# Substitutions in a nanobody against an AraC/XylS-type helix-turn-helix protein

The target is an HTH araC/xylS-type domain-containing protein from Actinomycetes.

Target sequence: MQPVVVCGTCELPAGAWMKEPATLAPLLEWINERLGEPVTVESLAAHAGISPRTLARRFADQLGTSPGQWLLAQRIATARDLLASSDLPLDAVARRVGLSSATNLRRRFLTIVGTTPGAYRRAFRDRS

Starting nanobody, numbered sequentially along the chain: EVQLVESGGGLVQAGGSLRLSCVASGIIFGGVIMAWYRQPPGNERDWVATILIGGPNYADSVKGRFTVSRDNAKNTLYLQMNSLEPEDTATYYCWDFHRNIWGQGTLVTVSS

Predicted structure:
């Protein structure tokens, strides 16, 4: 018999997805606030107190992706949110999310989102 | 406020199929990385499938049987589950990692 959830009407909190001390959740929360900083796979591993190889294995096992692909995807997802919620120029968006330039943002955004940042901003604004 | 709502769970006999849906409410577009997890009774939550750049990745236990897909226009993530086995019994959760939000889950029970 498994432990019974004491509060049967309580919703699980957003941050409790893995329910294990060795989960990636604390690392993922830490980095989402620091995307604009020079974060690398190596610095992620160092912050988590594990080797880059162990980090990669945990990402594959728990998230189904690599740390590098994940980091890029997070940066682009944040850029997408900024495009929808602000008038920041593309260079400022790129800096805010840790990409080297508006040109890099445009290229990666097109690959990942399937449209350009400008077209995305127009489509979002037209729907409002 | 953004919420994820799973649906499509239920009771199905072994060998059967179900399609789960996860709808993002609010004014967000779906996340760049979205995933399905499942929590078998009395066990920890396990990764099932992730959809991101370059297409989906699957846990070994579901490869060839489950297919994850998404419809960005409907803000919906899908999990097509075929050839279901009793060990697939679990509460299935969707997850938008960018926003660190989970749905409340939908129960799938596979009877022998």
């Amino acid at each position: 018999m498994q432990p019974v959830v004491v509060c049967g009407t309580c919703e699980l909190p957003a941050g409790a997805w893995m329910k294990e001390p060795a989960t990636l959740a604390p690392l993922l929360e830490w980095i989402n606030e620091r995307l604009g900083e020079p974060v690398t796979v190596e610095s992620l591993a160092a912050h988590a107190g594990i080797s880059p190889r162990t980090l990669a294995r945990r990402f594959a096992d728990q998230l189904g992706t690599s740390p590098g692909q994940w980091l890029l995807a997070q940066r682009i997802a944040t850029a997408r949110d900024l495009l929808a919620s602000s008038d920041l120029p593309l260079d400022a968006v790129a800096r805010r999310v840790g990409l080297s330039s508006a040109t890099n943002l445009r290229r990666r955004f097109l690959t990942i989102v399937g449209t350009t940042p400008g077209a995305y901003r127009r489509a979002f604004r037209d729907r409002s | 406020e953004v919420q994820l709502v799973e649906s499509g769970g239920g009771l199905v006999q072994a060998g059967g199929s179900l399609r789960l849906s996860c709808v993002a409410s609010g004014i967000i577009f779906g996340g760049v990385i979205m995933a399905w997890y499942r929590q078998p009774p009395g066990n920890e939550r396990d990764w099932v499938a992730t959809i991101l750049i370059g297409g989906p990745n699957y846990a070994d236990s579901v490869k060839g049987r489950f297919t994850v897909s998404r419809d960005n226009a409907k803000n919906t993530l899908y999990l097509q589950m075929n050839s279901l086995e009793p060990e697939d019994t679990a509460t299935y959760y969707c997850w938008d990692f960018h926003r660190n939000i989970w749905g409340q889950g939908t129960l799938v029970t596979v009877s022998s």

All structures and outcomes here are computed predictions, and none has been measured in an experiment.

## Step 1: I33W and F97I

In the starting design, the initial incumbent, I33 of CDR1 rests against target W70 and A73, and F97 of CDR3 against target L28 and W70. Replacing both is computed to be unfavorable. W33 keeps only A73, I97 hardly reaches either old partner, and the nanobody shifts. Weaker packing around target W70 may be responsible, though neither substitution can be singled out.

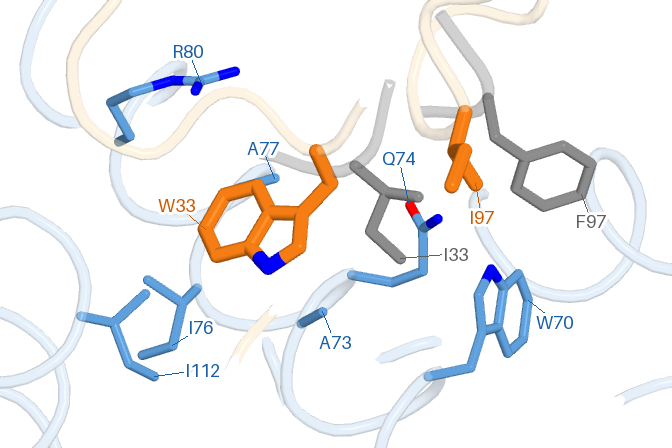
I33W and F97I near target W70, A73 and Q74, with old side chains gray, new ones orange and target residues blue. These views use one predicted model apiece and draw its polar contacts as dashes; only those that persist from model to model count as bonds in the text.

## Step 2: G30R and G31D

Both glycines lie in CDR1 beside target R80: G30 hydrogen-bonds to it through the backbone, and G31 grazes it. The modelled interface deteriorates sharply, leaving no reliable binding pose. An arginine next to R80 could be repelled, or the loop may need the backbone freedom of glycine.

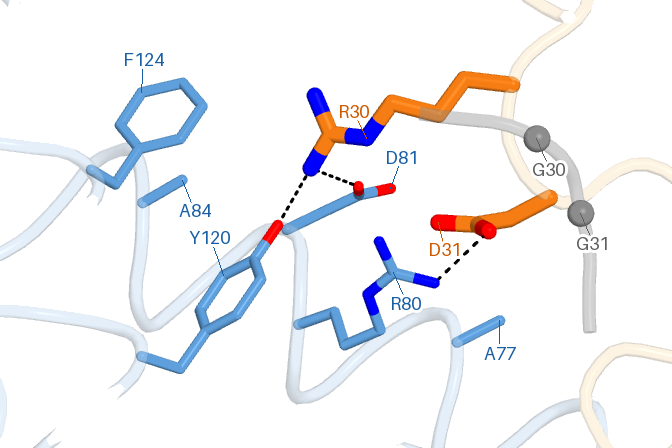
G30R and G31D with target R80, D81, Y120 and F124.

## Step 3: N100G

N100 in CDR3 makes only glancing contact with target A14, G15 and E29. Glycine here is computed to be unfavorable. It has no consistent partner, and as the pose moves, nanobody V32, I33 and W95 lose their contacts with target A77, W70 and L63, respectively. The cost appears indirect, perhaps arising from a more flexible CDR3.

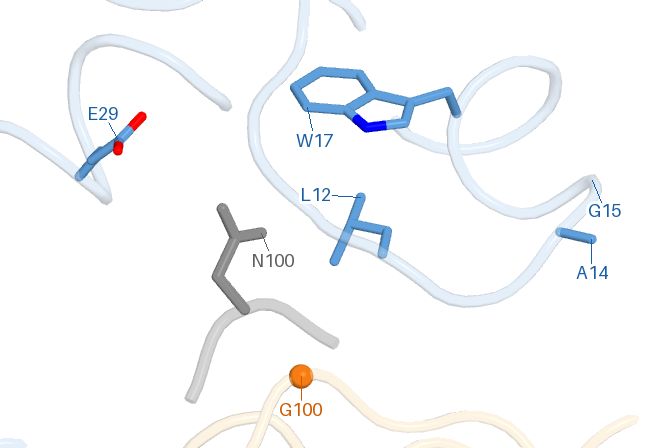
N100G with target A14, G15, W17 and E29.

## Step 4: F29V and I101V

F29 in CDR1 brushes target R80, Y120 and F124, while I101 in CDR3 has no lasting contact. Shrinking both is computed to be strongly unfavorable, and the complex cannot be modelled with confidence. Such sparse contacts do not explain the loss; either residue might support the shape of its own loop.

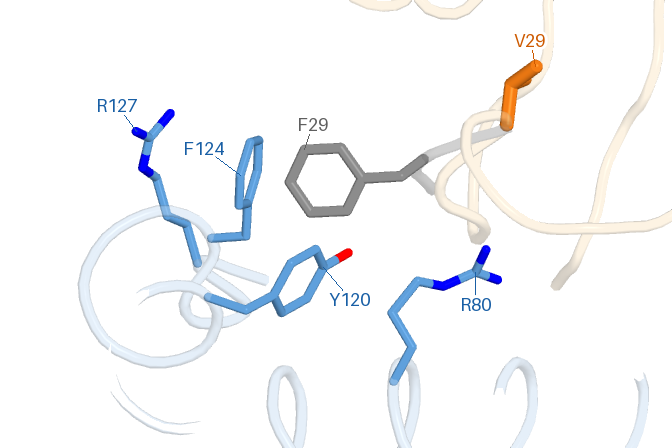
F29V with target R80, Y120, F124 and R127.

## Step 5: T50W and F97N

T50 in CDR2 hydrogen-bonds to the backbone of target L63 and lies against G64, while nanobody F97 covers target L28 and W70. With this pair the modelled interface deteriorates severely, and no dependable pose emerges. Tryptophan may be too large so close to the target backbone, and asparagine may be too polar for a hydrophobic patch.

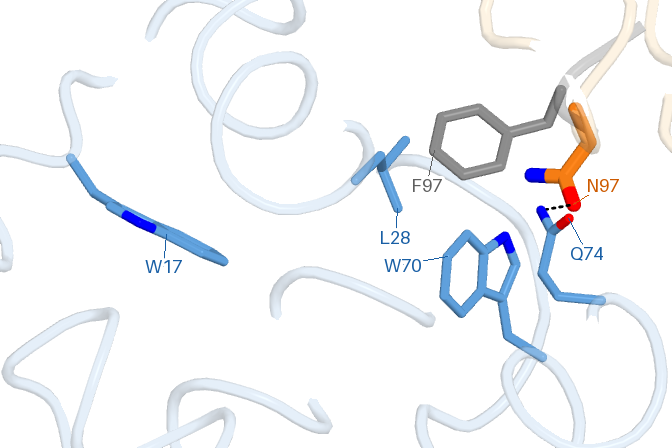
F97N with target W17, L28, W70 and Q74.

## Step 6: W95M and F97M

These CDR3 aromatics sit on hydrophobic surface, W95 on target L63 and F97 on target L28 and W70. With methionine at both, the modelled interface improves, and the variant becomes the incumbent.

M95 has no stable contact, but M97 takes over L63. In the shifted pose, nanobody H98 gains a hydrogen bond to target Q74 and I53 reaches target L72, while I33 leaves W70. Flexible nonpolar side chains may let the nanobody settle more comfortably than the rings do, although the credit belongs to the pair.

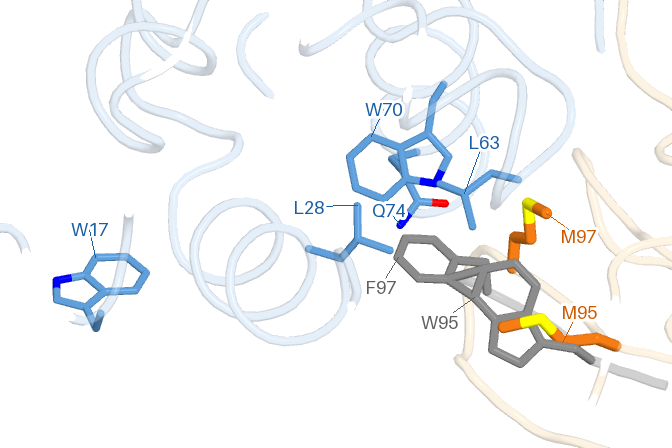
W95M and F97M with target L28, L63, W70 and Q74.

## Step 7: F29Y

In the incumbent, F29 of CDR1 only skims target R80. Adding a hydroxyl is computed to be favorable, and Y29 is carried forward with both methionines.

The pose adjusts, with Y29 lying against target V113, T115 and Y120, and neighboring I28 gaining target A123 and R127. Tyrosine plausibly suits this partly polar surface because it offers a ring for packing and a tip that tolerates water. This lone substitution extends the interface toward the target's C-terminal helix.

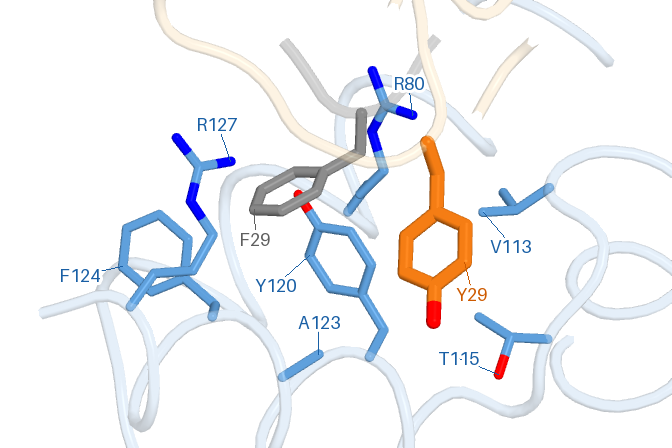
F29Y with target R80, V113, T115, Y120, A123 and R127.

## Step 8: G55K

G55 in CDR2 has no persistent contact with the target. Lysine is computed to be about neutral, so the incumbent stays. The pose moves, but K55 finds no partner either, as expected if it points into solvent.

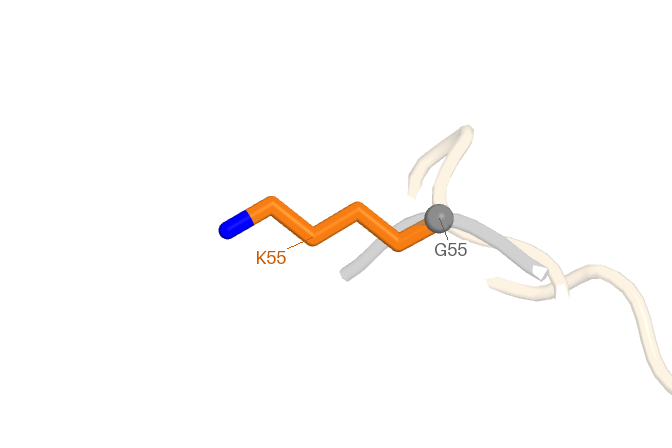
G55K, with no target residue near enough to be drawn.

## Step 9: G31N and I53G

G31 in CDR1 lightly touches target R80, and I53 in CDR2 leans on target I112. Together these substitutions are computed to be highly unfavorable, with no trustworthy pose. Glycine at 53 removes the side chain that meets I112, a plausible cause, but asparagine at 31 could also disturb CDR1.

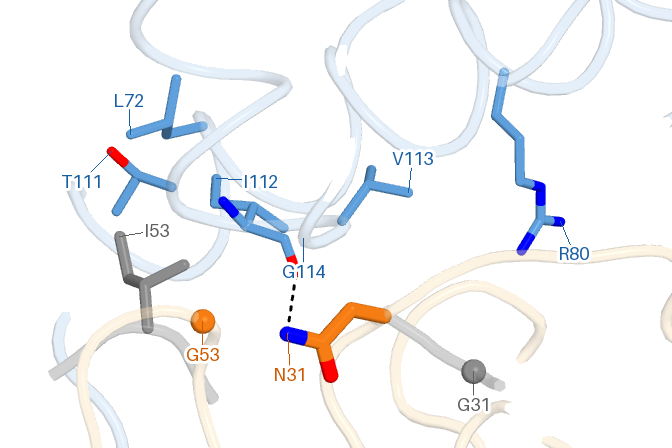
G31N and I53G with target L72, R80, T111 and I112.

## Step 10: V32N

V32 in CDR1 sits against A73 and A77 on a target helix. The modelled interface deteriorates greatly with asparagine. N32 hydrogen-bonds to target R80 in place of that packing, and in the altered pose nanobody I28 loses target A123, F124 and R127. The small alanines probably call for a compact nonpolar partner, whose loss the new bond cannot offset.

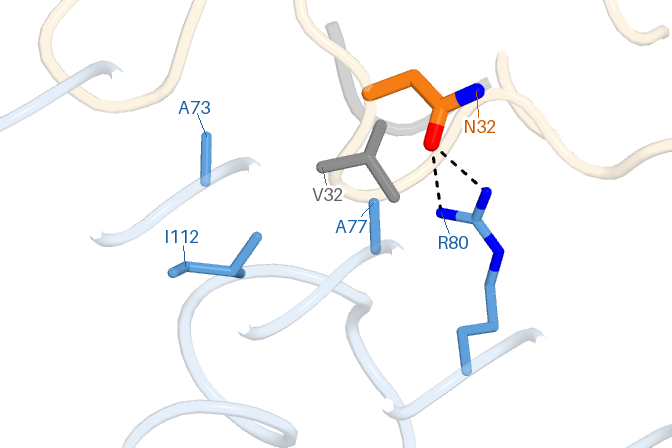
V32N with target A73, A77, R80 and I112.

## Step 11: Y29F and I53N

Nanobody Y29 contacts target V113, T115 and Y120, and I53 contacts target I112. This combination is computed to be very unfavorable, and the pose becomes uncertain. Reverting to F29 undoes the gain of step 7, but the step 6 design holds a pose with that same phenylalanine. The further damage therefore points to I53N, presumably because an amide is a poor match for I112.

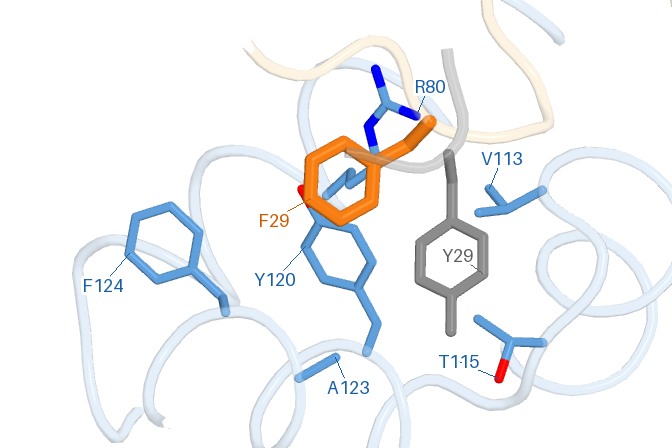
Y29F, overlaid on the incumbent's pose, with target V113, T115 and Y120.

## Step 12: R99Y and N100D

R99 in CDR3 forms a salt bridge with target D81 but also lies near the positively charged target R80. Nanobody N100 has no regular partner at this stage. The modelled interface improves, and both substitutions join the incumbent.

Y99 hydrogen-bonds to D81 and packs against it, while D100 stays out of contact. Nanobody V32, I33 and I53 pick up target I112, T65 and T111, respectively, although H98 loses its packing on Q74. Tyrosine may help by engaging D81 without repelling R80, but an indirect contribution from D100 remains possible.

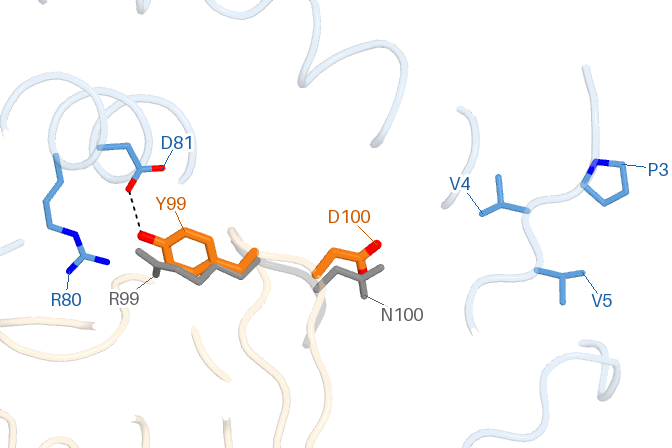
R99Y and N100D with target V4, R80 and D81.

## Step 13: T50H and Y99F

Nanobody T50 hydrogen-bonds to the backbone of target L63 and touches G64, while Y99 hydrogen-bonds to target D81. Changing both makes the modelled interface deteriorate drastically, and no credible pose remains. Each substitution removes a hydroxyl, so either lost bond could matter. Histidine, like tryptophan earlier, may also crowd position 50.

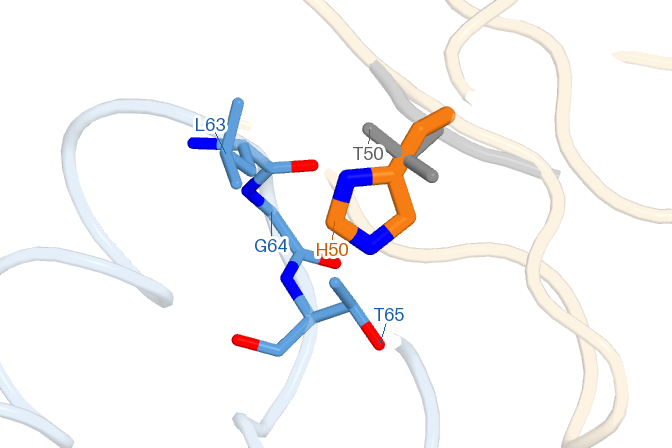
T50H, overlaid on the incumbent's pose, with target L63, G64 and T65.

## Step 14: V32P

Nanobody V32 now nestles among target A73, A77 and I112. Proline is computed to be unfavorable, though less so than asparagine in step 10. P32 retains the same partners, so the contacts do not account for the decline. Its ring may constrain the CDR1 backbone in a way that valine does not.

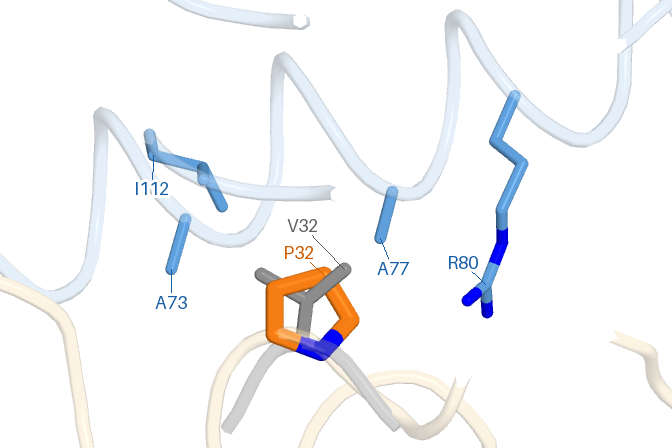
V32P with target A73, A77, R80 and I112.

## Step 15: G31D and Y99K

Nanobody G31 sits at the fringe of target R80, and Y99 both packs against and hydrogen-bonds to target D81. The modelled interface deteriorates markedly. This happens even though D31 forms a salt bridge with R80 and K99 forms one with D81. The pose shifts, and nanobody I53 loses target T111. Exposed charge pairs may be worth less here than the backbone freedom of glycine or the packing of tyrosine.

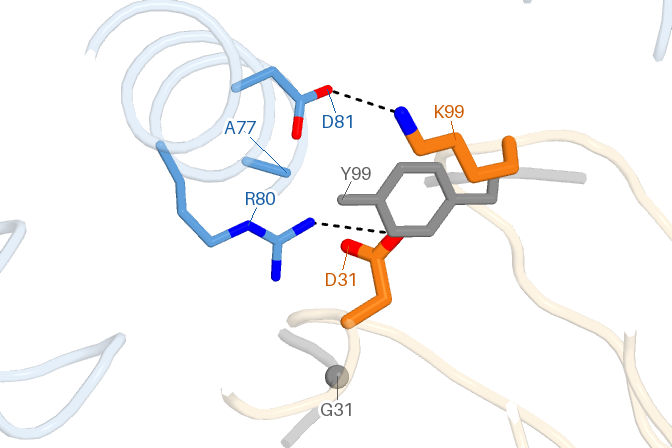
G31D and Y99K with target A77, R80 and D81.

## Step 16: I28D and I33Q

In CDR1, I28 lies across target Y120, F124 and R127, and I33 meets target T65 and A73. Making both polar is computed to be unfavorable. D28 keeps Y120 and forms a salt bridge with R127 but gives up F124, while Q33 keeps its partners and adds W70. Nanobody M97 also loses a backbone hydrogen bond to target Q74. Reduced hydrophobic cover is a possible cause, though the two effects cannot be separated.

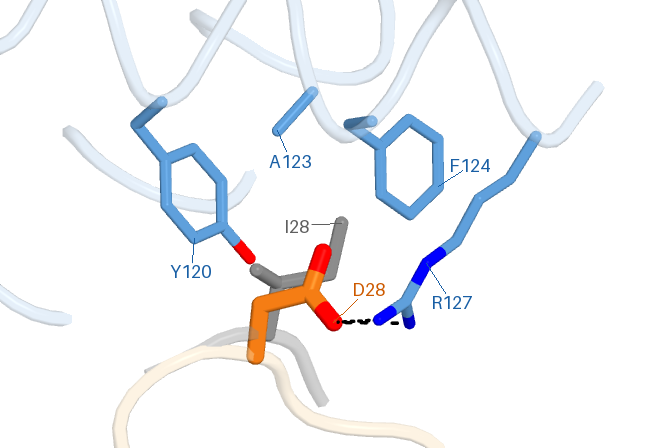
I28D with target Y120, A123, F124 and R127.

## Step 17: I28R and Y29R

Nanobody I28 contacts target Y120, F124 and R127, and Y29 contacts target T115 and Y120. With two arginines the modelled interface is essentially as good as before, and the incumbent is retained. R28 packs against Y120 and F124, and its backbone hydrogen-bonds to target R80. R29 lies along V113, T115 and Y120 and hydrogen-bonds to the backbone of target V113 and G114. Their long aliphatic stems apparently stand in for the packing of the old residues.

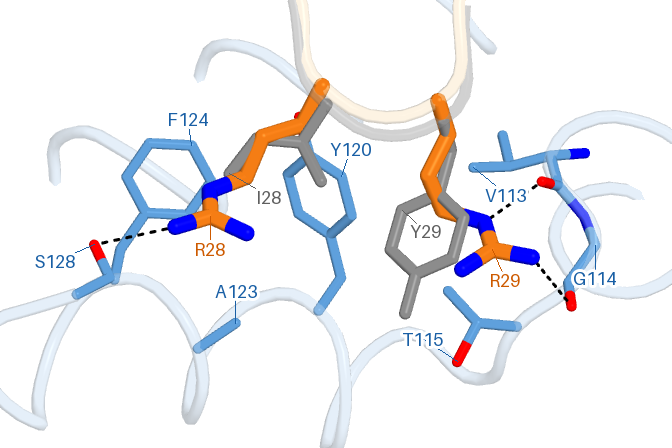
I28R and Y29R with target V113, G114, T115, Y120 and F124.

## Step 18: Y29H and V32Q

Nanobody Y29 rests on target T115 and Y120, and V32 on target A73, A77 and I112. A large deterioration of the modelled interface follows. H29 and Q32 both end up at target R80, the former packing and the latter hydrogen-bonding, and nanobody I28 loses target Y120, F124 and R127. The resemblance to V32N suggests that an amide at 32 pulls CDR1 out of place, although H29 may contribute.

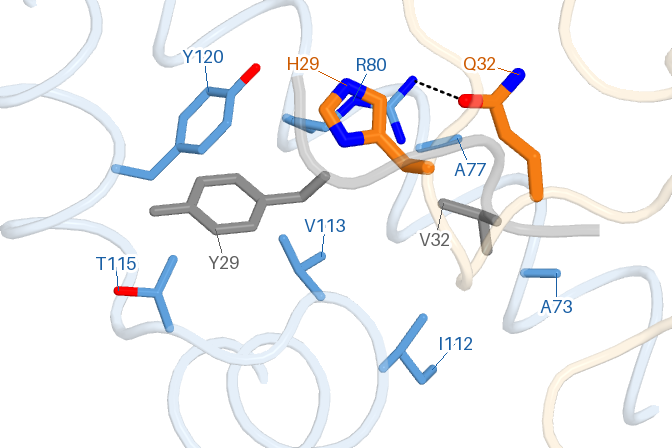
Y29H and V32Q with target A73, A77, R80, I112, T115 and Y120.

## The resulting design

The best design overall comes from step 12 and carries F29Y, W95M, F97M, R99Y and N100D. Its predicted interface is confident and far better than that of the starting nanobody.

Final sequence: EVQLVESGGGLVQAGGSLRLSCVASGIIYGGVIMAWYRQPPGNERDWVATILIGGPNYADSVKGRFTVSRDNAKNTLYLQMNSLEPEDTATYYCMDMHYDIWGQGTLVTVSS

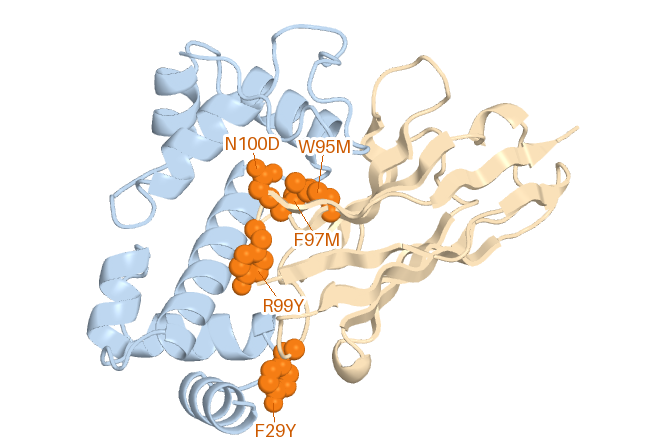
The whole final complex, with the target pale blue, the nanobody pale orange and side chains that differ from the start as orange spheres.

## What the predictions favor against this target

In CDR1, the predictions favor a compact nonpolar residue at 32, with valine the best tried, against target A73, A77 and I112. Positions 28 and 29 need side chains that can lie across target T115, Y120 and F124: isoleucine and tyrosine serve, and paired arginines do about as well. G30, G31 and I33 are best retained, although each was changed only alongside another residue.

In CDR2, the models favor hydrophobic I53 against target T111 and I112, and small, hydroxyl-bearing T50 at the backbone of target L63. Nanobody Y37, W47 and N57 also engage the target's Q62 to G64 stretch but remain unvaried. Position 55 tolerates lysine without benefit.

In CDR3, the predictions favor methionines at 95 and 97 as a pair, with M97 on target L63. The unvaried H98 hydrogen-bonds to target Q74 and D81, and Y99, introduced together with D100, offers D81 both a ring and a hydroxyl.

The computed results argue against amides or proline at 32, polar or absent side chains at 53, glycine at 100 and, less certainly, bulky rings at 50. They also discourage trading packing for charge pairs, since the variants that add salt bridges to target R80, D81 or R127 are predicted to be worse than the incumbent.